# Side-chain replacements at a nanobody–sulfurylase interface

An aspartate set in a loop among prolines and aliphatic side chains was the most distinctive residue of this site on a sulfurylase from Myxococcia. Every structure and binding effect described here came from computation, not experiment.

Target sequence: MRTRRWLLGDLVIPQDILDDVDAHAREAYPGESCGLLSGPAGDPRAITSGRRVANLADRYHKLDPETYPRTSKDAYIIDGMLMQRALEDGDAGGVPVKVIYHSHCDCGAYFSKEDQLVAAPDGTPVLPVVYLVTSVRAGGVVDDHKLFVFKDGEWVEGPFLVADRPSMM

Starting nanobody: QVQLVESGGGLVQAGGSLRLSCVVSGSVSSFYRMGWYRQAPGKQRELVAAIITETITQYVDSVKGRFTISKDNAKKTVYLQMNSLKPEDTADYFCNLLDLDSPNTSVWGQGTQVTVSS

Modelled complex:
């Protein structure tokens, strides 16, 4: 049985990947950015790639505002076919998706009630990932990052480090 | 419209096996989780097992090693293989589809009774 140890947090995120997460948040402002971080299954702490994904919240709101009353200003929606393929391809390739990231605009990096409903619509996490939230403010100011993990029935802040990638090895 | 039809419940002696089936009909989204829940008299409904992909599955601790969830995409069917059954497994078992593309959207089957006699 394979253990998904990244669910404990304790990730090492390369500085260049975190820089791109931040750039994505600034570019999407005043809307929320979102994306995926992946790394090898054999090294639970490692993140080796990031993927920006489109936030479909505005499109879904326009098409069905009763079902999707929020916009990209305070919500994110990732395409379901994209998510299923990313999860399947990652597992098959030994480089699973470990993190879903998104930004908060003009508020702190906390795991909101809406974030918790996305992650655990019935109170139990539906995806084997942890969540990175980036706070971005007017003027392109990124002032916080927090990683959220599900522990003992609750979403809590989990540990992570930021480090340079090894140039060799 | 999505409909779920369960089958395979029944009466079995402790140590026995049953296989539950849930056939999905109708138009489903591209991203969903299938699950089996159970509810014993006087207790809250609990998740027993769930599946998104063949490698992304979840089990409640009390059934690990005894129950296996699987799916057959060609038949649009989800299975729960229940081995080494115990009287504590006695409950109504419900199939659930959770649409991961829509907030708070799920579909429930009518349930199938599993009774494990000592």
């Amino acid at each position: 049985m394979r253990t998904r140890r990244w669910l404990l947090g304790d990730l090492v995120i390369p500085q260049d990947i975190l820089d791109d997460v931040d750039a994505h948040a600034r570019e999407a402002y005043p809307g929320e950015s979102c994306g995926l971080l992946s790394g090898p299954a054999g090294d639970p702490r490692a993140i080796t790639s990031g993927r920006r994904v489109a936030n479909l919240a505005d499109r879904y709101h326009k098409l069905d505002p009763e079902t999707y009353p929020r916009t990209s200003k305070d919500a994110y929606i990732i395409d379901g076919m994209l998510m299923q393929r990313a999860l399947e391809d990652g597992d098959a390739g030994g480089v699973p998706v470990k993190v879903i990231y998104h930004s908060h605009c003009d508020c702190g990096a906390y795991f909101s009630k809406e974030d918790q409903l996305v992650a655990a619509p019935d109170g139990t996490p539906v995806l084997p990932v942890v969540y990175l939230v980036t706070s971005v403010r007017a003027g392109g100011v990124v002032d916080d990052h927090k990683l959220f993990v599900f522990k003992d029935g609750e979403w809590v802040e989990g540990p992570f480090l930021v480090a340079d990638r090894p140039s060799m090895m | 419209q999505v409909q779920l039809v369960e089958s395979g419940g029944g009466l079995v002696q402790a140590g026995g096996s049953l296989r539950l089936s849930c056939v999905v009909s109708g138009s489903v989204s591209s991203f969903y989780r299938m699950g089996w829940y159970r509810q014993a008299p006087g207790k809250q409904r609990e998740l027993v097992a769930a599946i998104i992909t063949e490698t992304i599955t979840q089990y409640v601790d009390s059934v690990k090693g005894r129950f296996t969830i699987s799916k057959d995409n060609a038949k649009k069917t989800v299975y729960l293989q229940m081995n080494s059954l115990k009287p504590e497994d006695t409950a109504d078992y419900f199939c659930n589809l959770l649409d991961l593309d829509s907030p708070n959207t799920s579909v429930w089957g009518q349930g199938t009774q599993v009774t494990v006699s000592s």

Numbering is sequential along each chain, not by an antibody scheme. Initially, binder Arg33 and Tyr37 engaged that aspartate, Asp122, while binder Phe31 lay between a target helix and the loop. This design was the first lead.

## 1. R33V and L98K

Binder Arg33 in CDR1 formed a salt bridge with target Asp122 and rested on Val126; Leu98 in CDR3 touched target Pro121. The mutant complex was predicted to be far weaker than the current lead and was set aside. No reliable pose emerged. Losing the charge pair, or placing lysine against proline, could have been responsible.

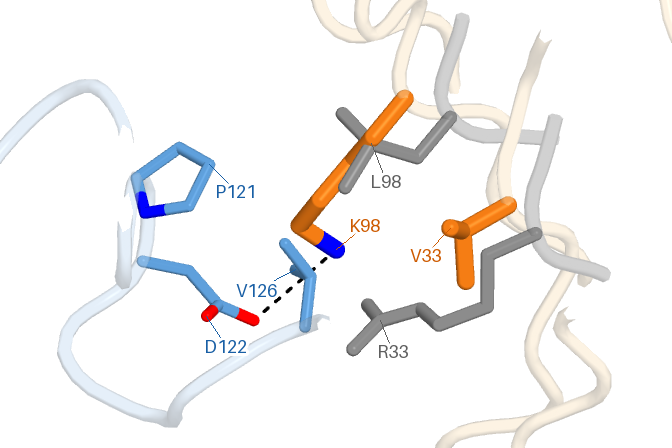
R33V and L98K near target Pro121, Asp122 and Val126, with old side chains gray, new ones orange and target residues blue. The close-ups each come from a single predicted structure, whose polar contacts are dashed; the text counts only contacts that most of the models share.

## 2. S30Y and R33K

Binder Ser30 in CDR1 lay against target Met81, and Arg33 paired with target Asp122. The predicted affinity trailed far behind that of the current lead, which stood. The mutant could not be placed with confidence. Lysine keeps arginine's charge without its hydrogen-bonding geometry, but tyrosine's bulk was an equally possible cause.

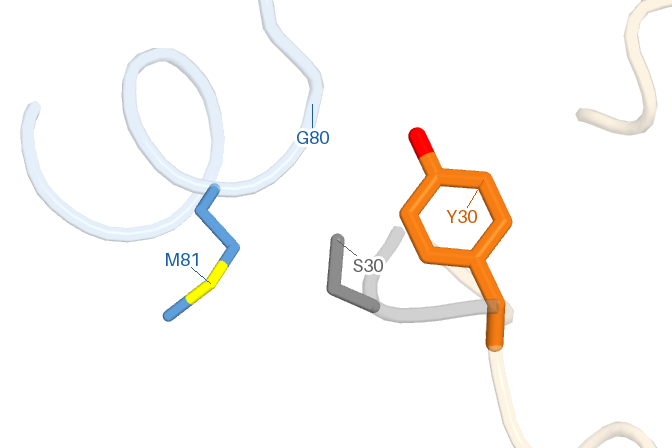
S30Y laid onto the earlier design's pose, beside target Gly80 and Met81.

## 3. F31T and I52V

Binder Phe31 contacted target Gly80, Met83, Gln84, Leu87 and Leu127; Ile52 in CDR2 grazed target Val126 and Leu127. Modelled binding held roughly steady, so the lead was unchanged. Thr31 retained only target Met83, while Val52 settled against target Leu127. Binder Ser29 gained hydrogen bonds to target Tyr60 and Gly80, and binder Asp99 replaced Asp101 in bonding to target Tyr68. These gains may have offset the missing ring.

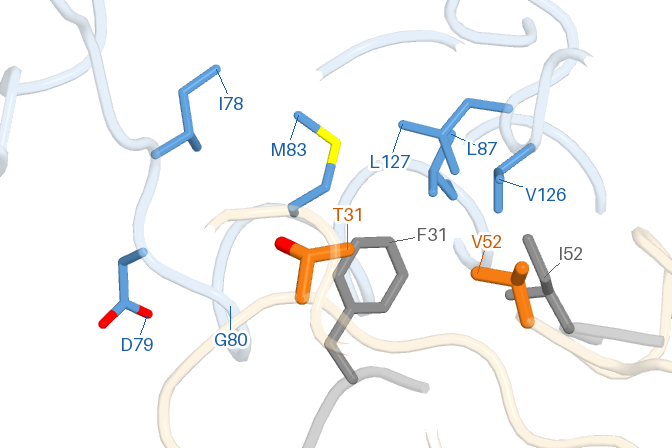
F31T and I52V with target Gly80, Met83, Leu87, Val126 and Leu127.

## 4. S30M and L98I

Binder Ser30 touched target Met81, and Leu98 touched target Pro121. With these replacements, the nanobody was predicted to bind worse, and neither was kept. Both new side chains retained the old partners, and binder Ser102 gained packing against target Tyr68, so the contacts did not explain the loss.

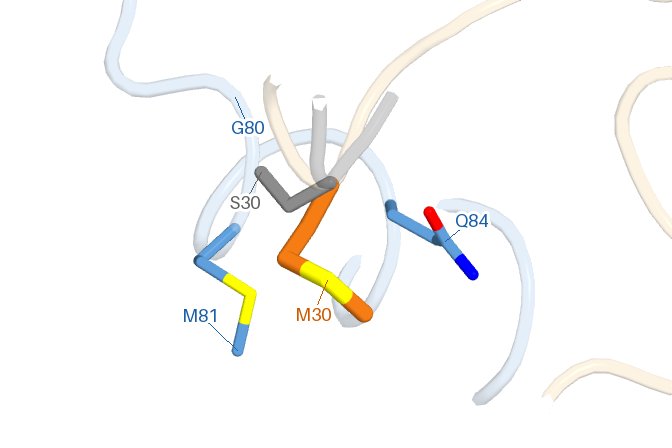
S30M beside target Gly80, Met81 and Gln84.

## 5. T53H

Binder Thr53 in CDR2 rested against Glu88 on a target helix. T53H was expected to weaken binding greatly and was dropped. No dependable pose was obtained; the imidazole ring may have been too large for a position so near the helix.

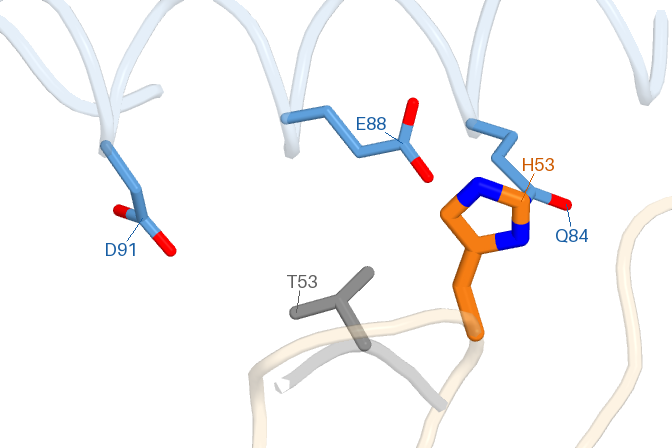
T53H laid onto the earlier design's pose, with target Gln84, Glu88 and Asp91.

## 6. F31H

Binder Phe31 occupied a patch that included target Met83, Leu87 and Leu127. F31H amounted to a large predicted loss, so phenylalanine stayed. The binding geometry became uncertain. A polar ring probably suited these nonpolar neighbors poorly, whereas the smaller threonine, accompanied by I52V, may have allowed compensating contacts.

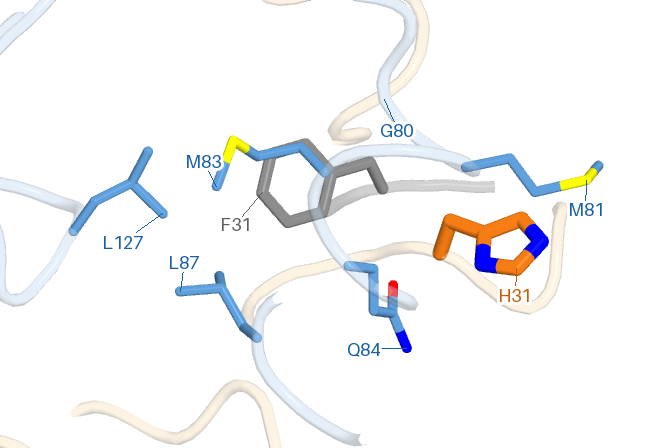
F31H among target Gly80, Met83, Gln84, Leu87 and Leu127.

## 7. T53A

Binder Thr53, in contact with target Glu88, was shortened to alanine. The complex was computed to be less tight than the current lead, which was retained. Ala53 still reached Glu88, but binder Thr55 lost its backbone hydrogen bond to target Arg4 and its packing against Asp91. Although packing increased elsewhere, threonine seemed better sized to position CDR2.

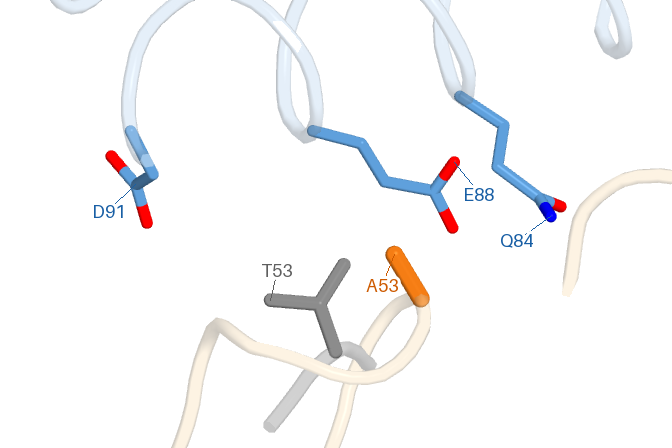
T53A near target Gln84, Glu88 and Asp91.

## 8. L98I and S102M

In CDR3, Leu98 lay on target Pro121, and Ser102 brushed target Tyr68. Predicted affinity fell below that of the current lead, and the pair was discarded. Ile98 kept its contact, while Met102 only skimmed target Thr67 and Tyr68. Both mutants containing L98I fared worse, suggesting a cost of β-branching, though neither isolated it.

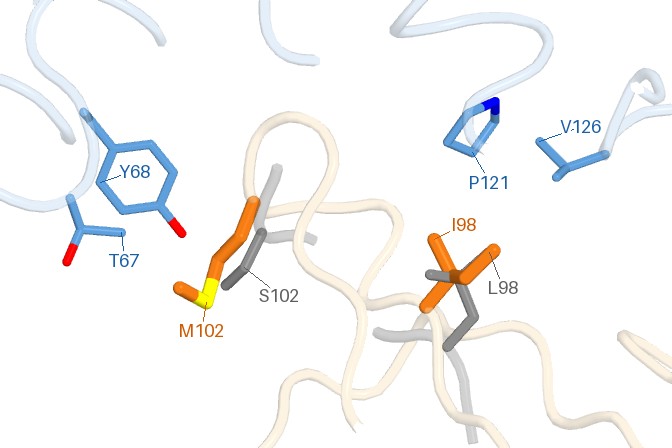
L98I and S102M with target Thr67, Tyr68, Pro121 and Val126.

## 9. D101V and S102N

Binder Asp101 in CDR3 hydrogen-bonded to the backbone of target Gly80 and, through its own backbone, to target Tyr68, which binder Ser102 lightly touched. Predicted binding improved, and this mutant became the current lead. Val101 packed against target Tyr60, and Asn102 against Tyr68. Covering these tyrosines may have been worth more than hydrogen bonds from a carboxylate that is costly to desolvate, but the two contributions were not separated.

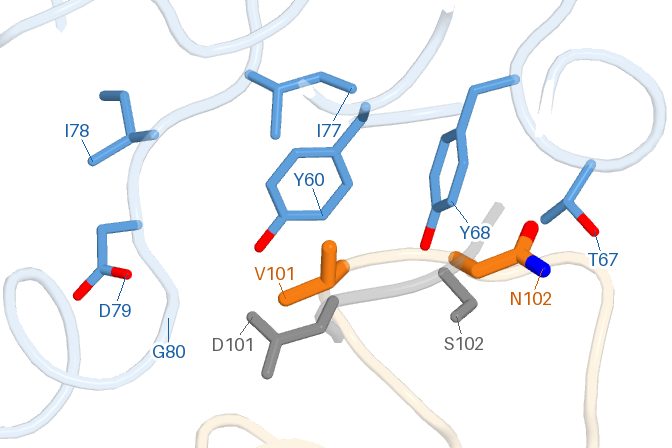
D101V and S102N with target Tyr60, Thr67, Tyr68 and Gly80.

## 10. T53Y

Binder Thr53 still lay against target Glu88. With tyrosine there, the nanobody was predicted to bind far worse, so threonine remained. Tyr53 contacted target Gln84, Leu87 and Glu88 and hydrogen-bonded to the Gln84 backbone. However, binder Phe31 lost its hold on Gln84 and Leu87, suggesting that the new ring displaced more valuable packing.

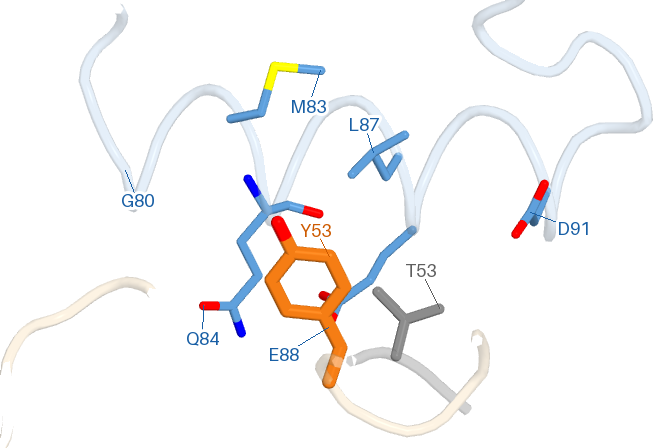
T53Y with target Met83, Gln84, Leu87 and Glu88.

## 11. I52V and N104R

In the current lead, Ile52 touched target Val126 and made a backbone hydrogen bond to target Gln84; Asn104 in CDR3 scarcely reached target Leu117. The pair was expected to improve binding and was carried forward. Val52 kept the hydrogen bond but lost the Val126 contact, while Arg104 lay against Leu117. Arginine's longer reach plausibly helped, although neither replacement was tested alone.

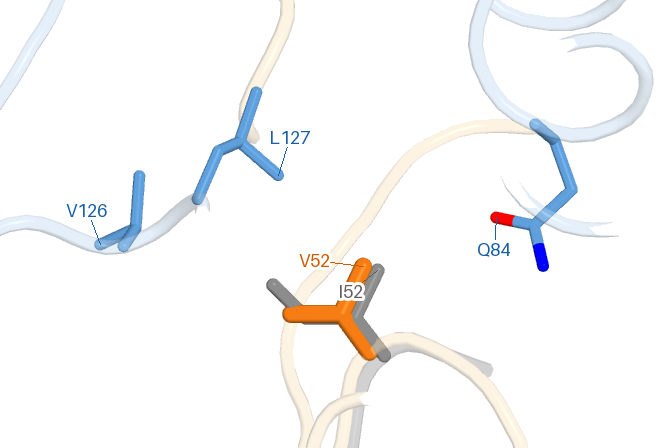
I52V beside target Gln84, Val126 and Leu127.

## 12. Q58N

Binder Gln58 in CDR2 made marginal contact with target Thr124. Q58N was essentially neutral for predicted binding and was not adopted. The shorter amide found no lasting partner, suggesting that the original contact contributed little.

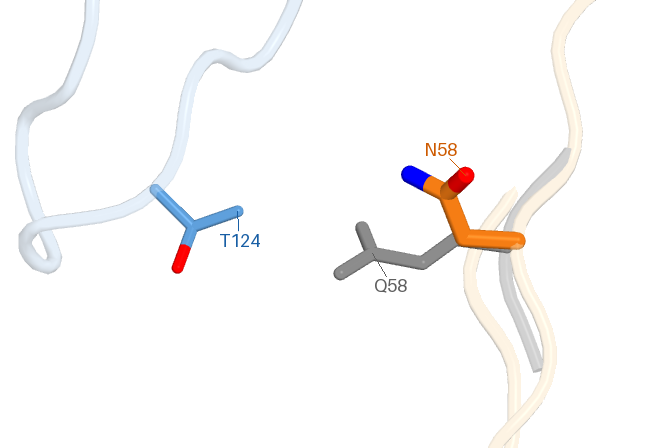
Q58N near target Thr124.

## 13. R33Y

Binder Arg33 held the salt bridge to target Asp122. The mutant complex was modelled as far less tight than the current lead, so arginine stayed. Tyr33 rested on target Val126 without the charge pair, and binder Val52 lost its hydrogen bond to target Gln84. Aromatic packing apparently could not substitute for the salt bridge.

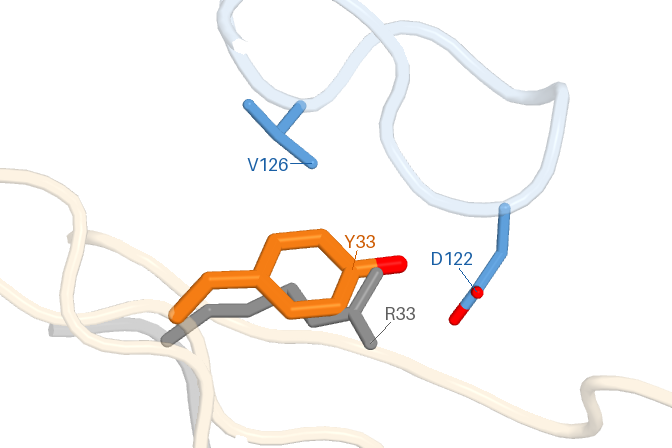
R33Y with target Asp122 and Val126.

## 14. L100D and N102Y

In CDR3, Leu100 contacted target Val126, and Asn102 contacted target Tyr68. Computed affinity fell far short of the current lead's, and both replacements were dropped. No trustworthy pose resulted. A carboxylate against valine was a likely liability, though crowding by the new tyrosine could not be excluded.

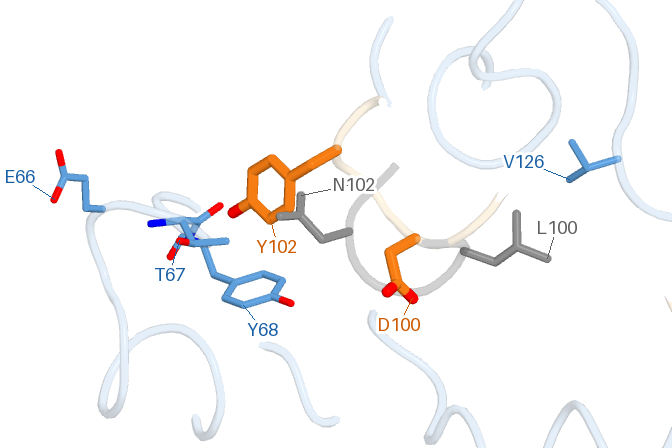
L100D and N102Y laid onto the earlier design's pose, with target Glu66, Thr67, Tyr68 and Val126.

## 15. S29P

Binder Ser29 in CDR1 had no consistent contact with the target. Predicted binding improved, making this mutant the current lead. Pro29 likewise had no steady partner, but neighboring Ser30 exchanged a hydrogen bond to the backbone of target Met81 for packing against target Gly80. Proline restricts the backbone and may have favored the loop's bound shape.

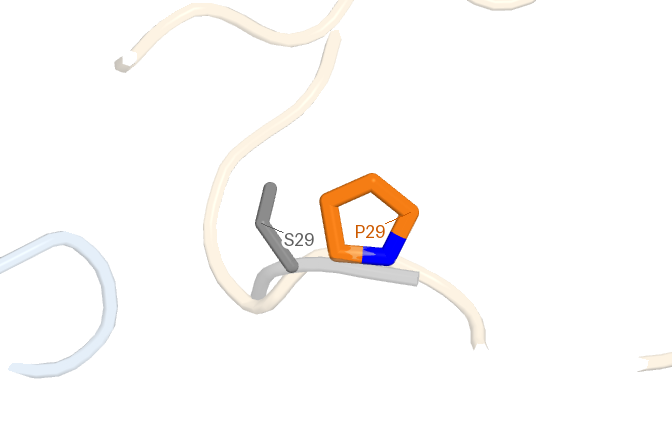
S29P, with no target residue close enough to be drawn.

## 16. Q58V

Binder Gln58 now hydrogen-bonded to the backbone of target Pro125. With valine, the nanobody was predicted to bind about equally well, and the lead was unchanged. Val58 made no persistent contact, so this bond probably offered little over hydrogen bonding to water.

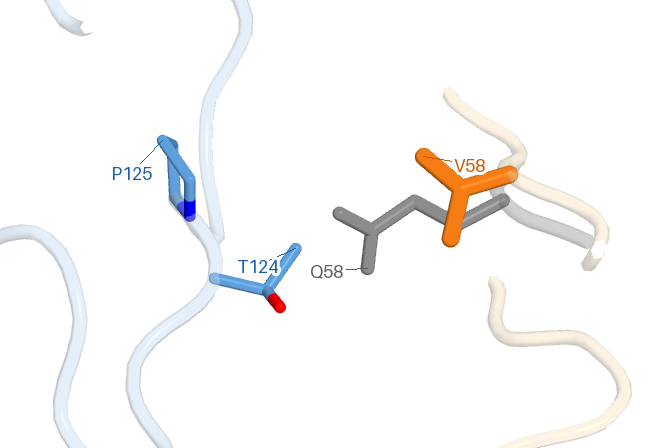
Q58V near target Thr124 and Pro125.

## The final design and what the predictions favored

The best design combined S29P, I52V, D101V, S102N and N104R. It had a confidently modelled interface and was predicted to bind far better than the starting nanobody.

Final sequence: QVQLVESGGGLVQAGGSLRLSCVVSGSVPSFYRMGWYRQAPGKQRELVAAIVTETITQYVDSVKGRFTISKDNAKKTVYLQMNSLKPEDTADYFCNLLDLVNPRTSVWGQGTQVTVSS

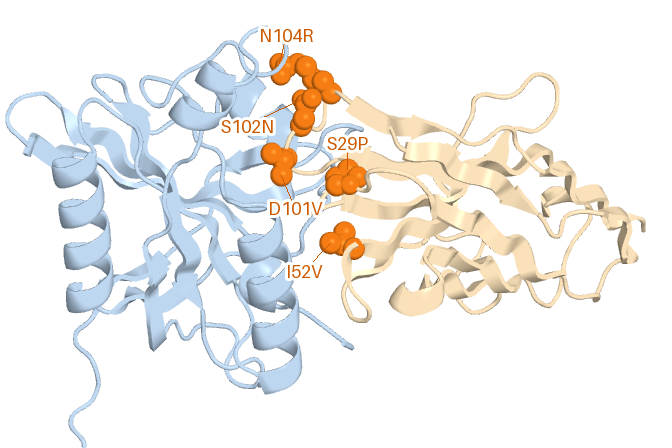
The final complex, with the target pale blue, the binder pale orange and side chains that differ from the start as orange spheres.

The predictions favored arginine at binder position 33, paired with target Asp122 alongside a hydrogen bond from framework Tyr37. Nonpolar binder residues covered the nearby target surface: Phe31 on Met83, Leu87 and Leu127, Ile56 on Leu87 and Pro128, Leu98 on Pro121, and Leu100 on Val126. Threonine suited binder position 53 better than alanine or either ring tried, with nearby Thr55 bonding to target Arg4 and Asp91.

Predicted gains came from binder Pro29, from Val101 with Asn102 against the target's tyrosines, and from Val52 with Arg104, which in the final model formed a salt bridge with target Glu114. Binder position 58 tolerated both replacements tried. The predictions argued against replacing Arg33, putting histidine at 31 or adding a ring at 53. Less certainly, because they appeared only in pairs, they disfavored bulk at 30, isoleucine at 98 and charge at 98 or 100.